Target, mouse alpha-tocopherol transfer protein-like (Ttpal): MSEESDSLRTSPSVASLSENELPLPPPDPPGYVCSLTEDLVTKAREELQEKPEWRLRDVQALRDMVRKEYPYLSTSLDDAFLLRFLRARKFDYDRALQLLVNYHGCRRSWPEVFSNLRPSALKDVLNSGFLTVLPHTDPRGCHVLCIRPDRWIPSNYPITENIRAVYLTLEKLIQSEETQVNGIVILADYKGVSLSKASHFGPFIAKKVIGILQDGFPIRIKAVHIVNEPRIFKGIFAIIKPFLKEKIANRFFLHGSDLNSLHTNLPRNILPKEYGGTAGELDTASWNAVLLASEEDFVKEFCQPMPACDNLLGQPLLPEGLISDAQCDDSMRAMKSQLYSCY

Starting nanobody: QVQLQESGGGLVQPGGSLRLSCAASGFTFSSYEMSWVRQAPGEGREWVSSISSSGSTIYYADSVKGRFTIARDNVKNTLYLLMDSLKSDDTAVYYCARGYDEESWYGMDVWGQGTQVTVSS

Modelled complex:
Amino acid sequence: MSEESDSLRTSPSVASLSENELPLPPPDPPGYVCSLTEDLVTKAREELQEKPEWRLRDVQALRDMVRKEYPYLSTSLDDAFLLRFLRARKFDYDRALQLLVNYHGCRRSWPEVFSNLRPSALKDVLNSGFLTVLPHTDPRGCHVLCIRPDRWIPSNYPITENIRAVYLTLEKLIQSEETQVNGIVILADYKGVSLSKASHFGPFIAKKVIGILQDGFPIRIKAVHIVNEPRIFKGIFAIIKPFLKEKIANRFFLHGSDLNSLHTNLPRNILPKEYGGTAGELDTASWNAVLLASEEDFVKEFCQPMPACDNLLGQPLLPEGLISDAQCDDSMRAMKSQLYSCY
Amino acid sequence: QVQLQESGGGLVQPGGSLRLSCAASGFTFSSYEMSWVRQAPGEGREWVSSISSSGSTIYYADSVKGRFTIARDNVKNTLYLLMDSLKSDDTAVYYCARGYDEESWYGMDVWGQGTQVTVSS
Repeated sequence: MSEESDSLRTSPSVASLSENELPLPPPDPPGYVCSLTEDLVTKAREELQEKPEWRLRDVQALRDMVRKEYPYLSTSLDDAFLLRFLRARKFDYDRALQLLVNYHGCRRSWPEVFSNLRPSALKDVLNSGFLTVLPHTDPRGCHVLCIRPDRWIPSNYPITENIRAVYLTLEKLIQSEETQVNGIVILADYKGVSLSKASHFGPFIAKKVIGILQDGFPIRIKAVHIVNEPRIFKGIFAIIKPFLKEKIANRFFLHGSDLNSLHTNLPRNILPKEYGGTAGELDTASWNAVLLASEEDFVKEFCQPMPACDNLLGQPLLPEGLISDAQCDDSMRAMKSQLYSCY
Repeated sequence: QVQLQESGGGLVQPGGSLRLSCAASGFTFSSYEMSWVRQAPGEGREWVSSISSSGSTIYYADSVKGRFTIARDNVKNTLYLLMDSLKSDDTAVYYCARGYDEESWYGMDVWGQGTQVTVSS
């Protein structure tokens, strides 16, 4: 157990379980080898409280907490996987554990989005060009996730397919350690979005999507840049704003049709011509190819049948699928009680 | 009152050097990323360089890489831009801008009034 200031925060155990009562563990994970450059190691230390000399001890501490407090949770215990959650919560063990539990809880509670989540199941949305990742990172090393709602025709496929493509892309991006440290930036082009199209993203769906991004997914979103927003966008934003934490709401930048404001944040040399940049035309095929090449990894990780106990975890304890950081301890006790009842 | 005040602009010959300063007040300077942004006559604003709150991470636009040096002094609450090998294309108003702290955002919420740099051809 780490004895640094972050490690002084350990979750109290409601009940102690013997390791002999756990399901057979997966094979030992491969040893972690850090791929961060020296500059990124420095950035991770300063921004995330990641100390290379204690990194593997911190990962082991989180693993031990998962085994003790959630022994029947179906999750990877690999060093690289757990490290994502530590980085997303600045090596706060309690908050990283809560994020890990929420990550799985969200997936169980929203099968319309997370069931059978693999690239080949999403070819309609991938071919529409609704979503892509720009080929160049910004100056801070952030990938730019470009979202274009105008490319979506609601009669071709439901809005949940767009949401599935977003989370599929985020899962691929978070595999990169550079992305875990640097985060991502979203560029959302609202050109042509009508009230009719926007009505598909109502308060129920908005609450789920935003809640997962804030409290159930181990990624750092540094900014959301909105361009070409119609006059009705204030109404669209009003639907999502109640679900945003105050500090997250400050991450939304509305540029309108004046791309000079965008260019002070995202330099023109990384932007396609469609957004006043010099990096050529917008390319959606290259990212689609990256996702499709990862098909087998997604099937292995996310398309396995869910154990019966995990199904019980995802149903009655998580009506909205998420628990805020401020309410963690009370919700964790209720969730642990339900997990133990599966035995 | 949060304020940024640039100084050190002026007229310089091509190939010359210039040092810009930006005095910050009214906020905890050492908690924020700081940036230089420039605007040439008749053009939009162009990001030039950024420096992390501690000074450990530095970013440059391709157009100035190798010629400009950004620095900060967290004791004096001052941001610097050392400009070498100046070209006529560097003629612009240079703005100091406050970025985000490490917990918030990639955006610039406070701007100085700017200082004119003119490189005569």

The nanobody's CDR3 pairs E103 with target K90 and sets Y106 among target D138, R140, V185, K222 and A223. Binder E33, S50 and Y59 also meet target R140, CDR2 reaches target K43 and E46, and the framework touches target P139, T264 and N269. Numbering is sequential along each chain, not by an antibody scheme. All structures and outcomes here are computed predictions, not laboratory measurements.

## Mutant 1

What does E103S/S104D/W105Y do in CDR3? It ranks lower than the starting design, which remains the baseline. Serine gives up the charge that pairs with target K90, a possible cause, but the mutant has no reliable pose to inspect.

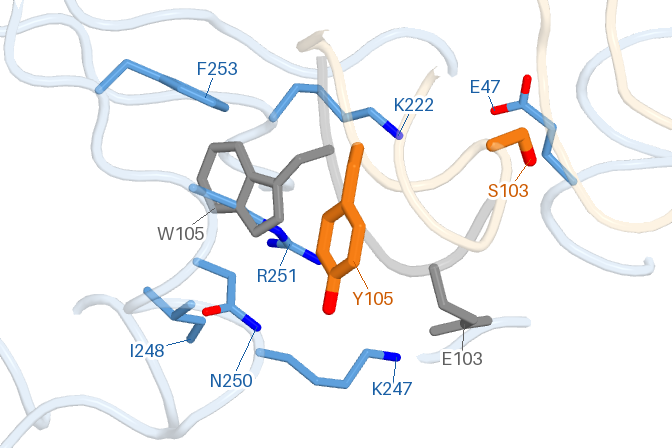
W105Y and E103S near target K222, K247 and R251, with old side chains gray, new ones orange and target residues blue. Here and below, any dashes link polar atoms that lie close in one sampled model; the text follows the consensus of the predictions, so the two can differ.

## Mutant 2

How does E103D/W105Y compare? It ranks slightly higher and becomes the baseline. The shorter aspartate keeps the salt bridge to target K90 but loses a backbone hydrogen bond to target R251. Y105 only grazes target K222, where tryptophan packs against it. These contacts do not explain the gain.

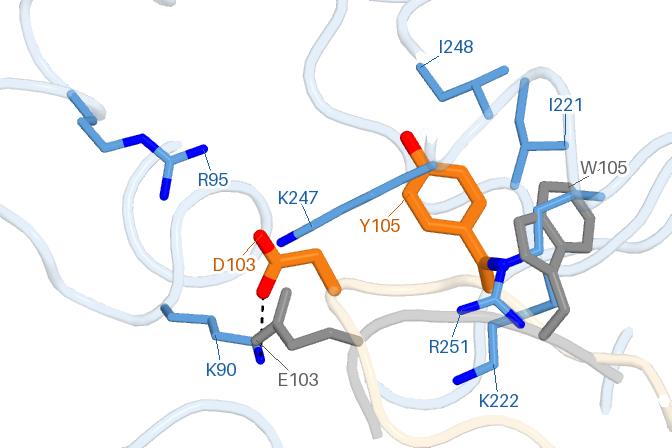
E103D and W105Y near target K90, K222 and R251.

## Mutant 3

What follows from E102T/D103E/S104T? The design ranks far lower, with no dependable placement. Threonine cannot replace the salt bridge from E102 to target K247, though that loss may not be the cause.

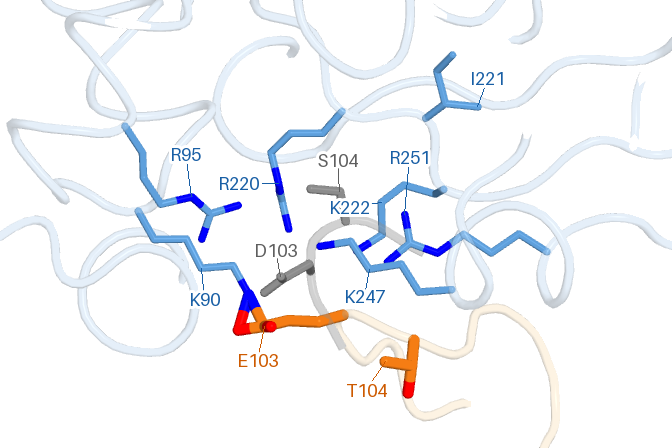
D103E and S104T near target K90, K222 and K247.

## Mutant 4

How does S52R/S104M, spanning CDR2 and CDR3, fare? It ranks far lower. In the baseline, S52 hydrogen-bonds to target E46 and S104 brushes target K222. Long side chains may crowd these spots, but the new pose is too uncertain to tell.

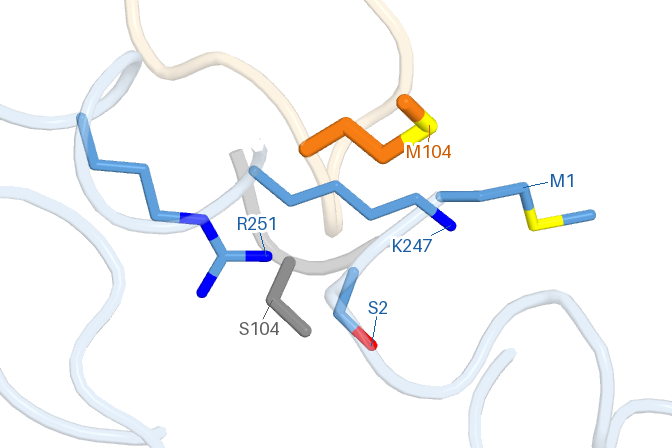
S104M, with the old binder overlaid on the new pose, and target M1, S2, K247 and R251.

## Mutant 5

Where does Y100L/D103E/S104D land? It ranks about level, so the baseline stays. L100 trades tyrosine's faint contact with target R251 for packing against target F253. E103 keeps the salt bridge to target K90 and adds K247, while D104 pairs with target R220, K222 and R251. D104 also approaches target E47, and that repulsion may offset the gains.

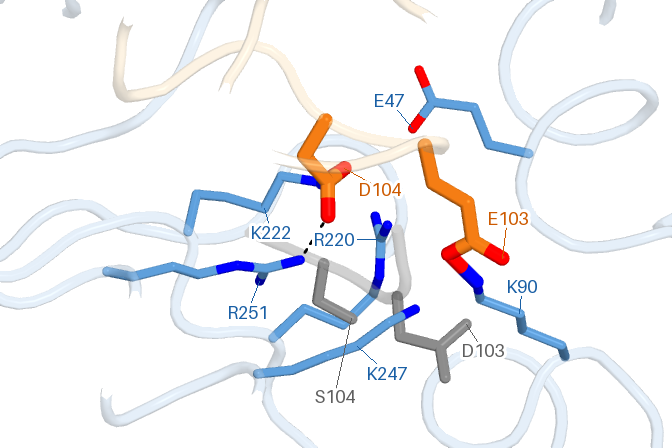
D103E and S104D, overlaid, among target E47, K90, R220, K222 and R251.

## Mutant 6

What is the effect of G99V/D103E in CDR3? This pair ranks far lower and cannot be placed reliably. G99 has no lasting target contact, and glutamate at 103 is tolerated elsewhere, so branched valine may disturb a loop shape that glycine allows.

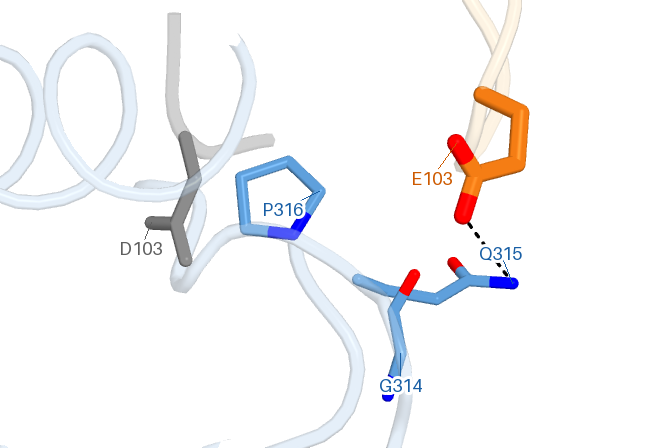
D103E, overlaid, with target G314, Q315 and P316.

## Mutant 7

What about R98K/D103E? It ranks higher, and both mutations carry forward. The longer E103 bridges to target R251 as well as K90. Nearby, Y106 gains packing against target L266, and the G107 backbone bonds to target N265. Neither residue at 98, at the base of CDR3, contacts the target steadily, so any contribution there is probably indirect.

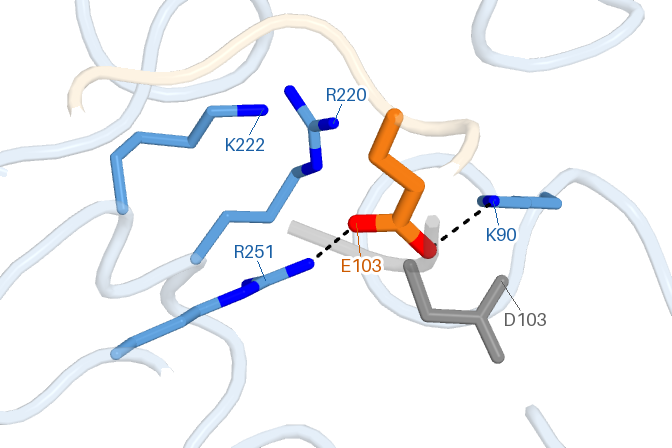
D103E, overlaid, among target K90, R220, K222 and R251.

## Mutant 8

How does the design respond to K98R/S104G? It ranks far lower, and its pose is uncertain. Glycine removes the hydroxyl that bonds to target E47 and may loosen the loop. Earlier baselines tolerate R98, which points toward S104G without isolating it.

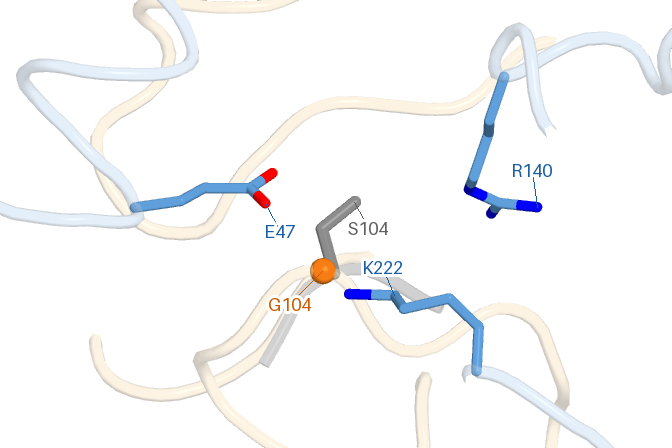
S104G near target E47, R140 and K222.

## Mutant 9

What does K98R/Y106F bring? The mutant ranks lower. Position 98 still makes no stable contact. Lacking a hydroxyl, F106 loses the hydrogen bond to target D138, and its ring leaves target V185, A223 and L266 while staying against D138 and R140. The hydroxyl may help seat the ring.

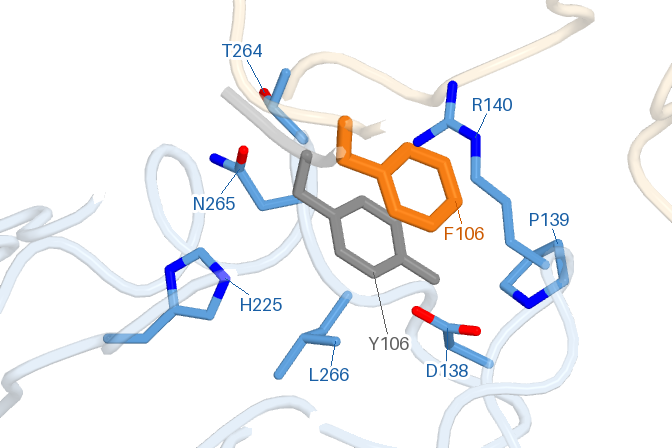
Y106F near target D138, P139, R140 and N265.

## Mutant 10

How does S53W/A61V/M108Y turn out? It ranks higher and takes over as the baseline. In CDR3, methionine's light touch on target T264 gives way to a tyrosine hydrogen bond with target N265, although G107 loses its own bond there. W53 in CDR2 and V61 in the framework newly graze target E46 and P267, respectively. Binder W47 and Y105 gain backbone bonds to target T264 and R140. No single mutation can take the credit.

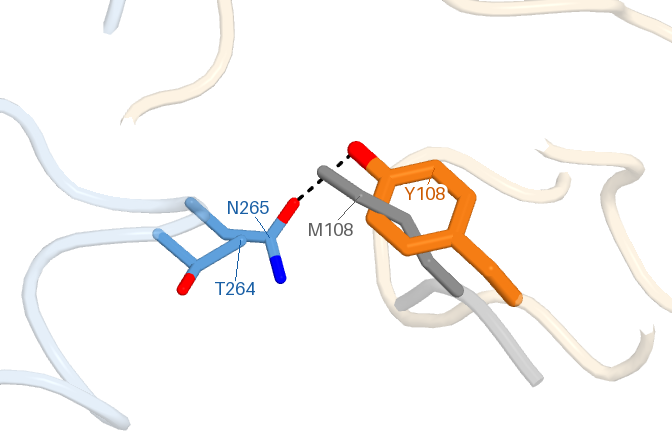
M108Y beside target T264 and N265.

## Mutant 11

What happens with E103Y/Y106Q? The result ranks lower. Y103 bonds to target E46 but gives up salt bridges to target K90, R220, K222 and R251. Q106 bonds to target H225 and N265 but leaves V185 and K222. The new hydrogen bonds apparently cannot replace the lost charge pairing and ring packing.

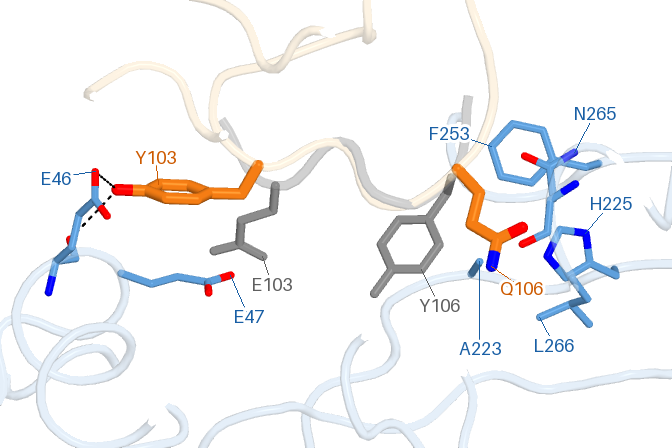
E103Y and Y106Q near target E46, E47, H225 and N265.

## Mutant 12

Where does E33A/S50V/E102D/V110Y, touching every CDR, stand? It ranks far higher and is carried forward. Target R140 loses a salt bridge from E33 and a hydrogen bond from S50, and packs against V50 instead. D102 drops glutamate's bridges to target K90 and K247, while position 110 stays out of steady contact. Binder W47 and Y106 gain packing against target P267 and C142, respectively. Nonpolar contact around target R140 may suit this site better, though the mutations are not separated.

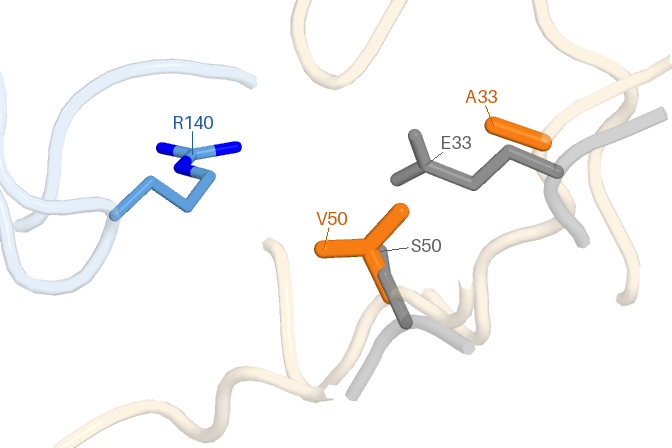
S50V and E33A beside target R140.

## Mutant 13

What does T57Y do alone in CDR2? It ranks lower. Threonine skims target K43 and E47, whereas tyrosine packs against K43. However, W47 loses its packing with target P267, Y105 loses its packing with target R140, and binder D102 and E103 approach the like-charged target E4. The bulkier ring may shift the whole nanobody.

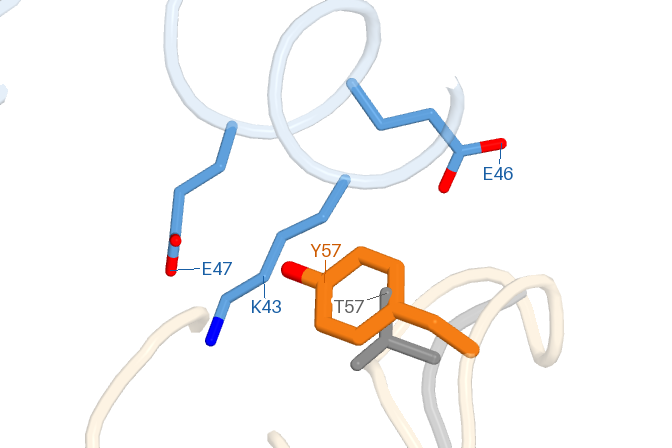
T57Y near target K43, E46 and E47.

## Mutant 14

How does D101E/E103W/Y106K fare? It ranks far lower, with no trustworthy pose. D101E lengthens an acid paired with target R251, tryptophan removes the charge facing the basic patch, and lysine replaces a well-packed ring with a positive charge near target R140 and K222. The latter two changes seem the likelier causes.

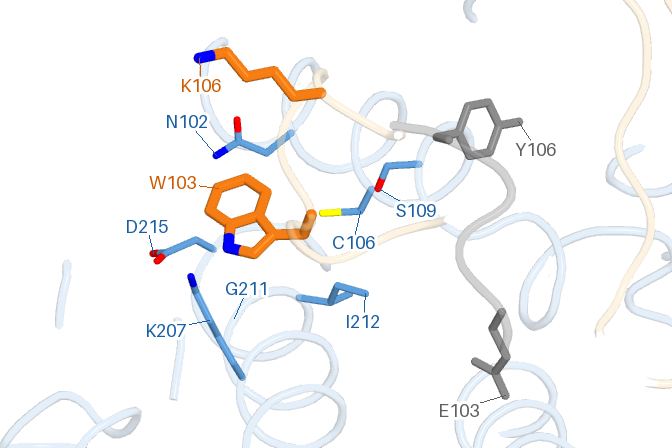
E103W and Y106K, overlaid, with target N102, C106, K207 and D215.

## The resulting design

The best design overall is mutant 12, which ranks far higher than the start: QVQLQESGGGLVQPGGSLRLSCAASGFTFSSYAMSWVRQAPGEGREWVSVISWSGSTIYYVDSVKGRFTIARDNVKNTLYLLMDSLKSDDTAVYYCAKGYDDESYYGYDYWGQGTQVTVSS

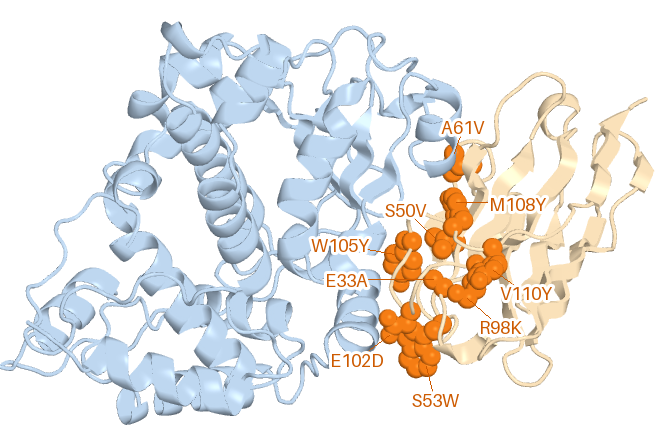
The final complex, with the target pale blue, the binder pale orange and side chains that differ from the start as orange spheres.

It carries E33A/S50V/S53W/A61V/R98K/E102D/W105Y/M108Y/V110Y.

The predictions favor an acid at binder position 103, where glutamate reaches target K90, R220, K222 and R251, and tyrosine at 106, bonding to target D138 and packing against V185 and A223. They also favor nonpolar or aromatic surfaces around target R140, supplied by binder W47, V50, Y59 and Y105. Binder R45, W47, V61, Y108 and W111 extend the interface across target T264 and P267 through packing and backbone bonds.

The rankings argue for keeping binder G99, S104 and a small residue at 57. They argue against removing the charge at 103 or replacing Y106. Except for T57Y, these lessons are inferred from combined mutations.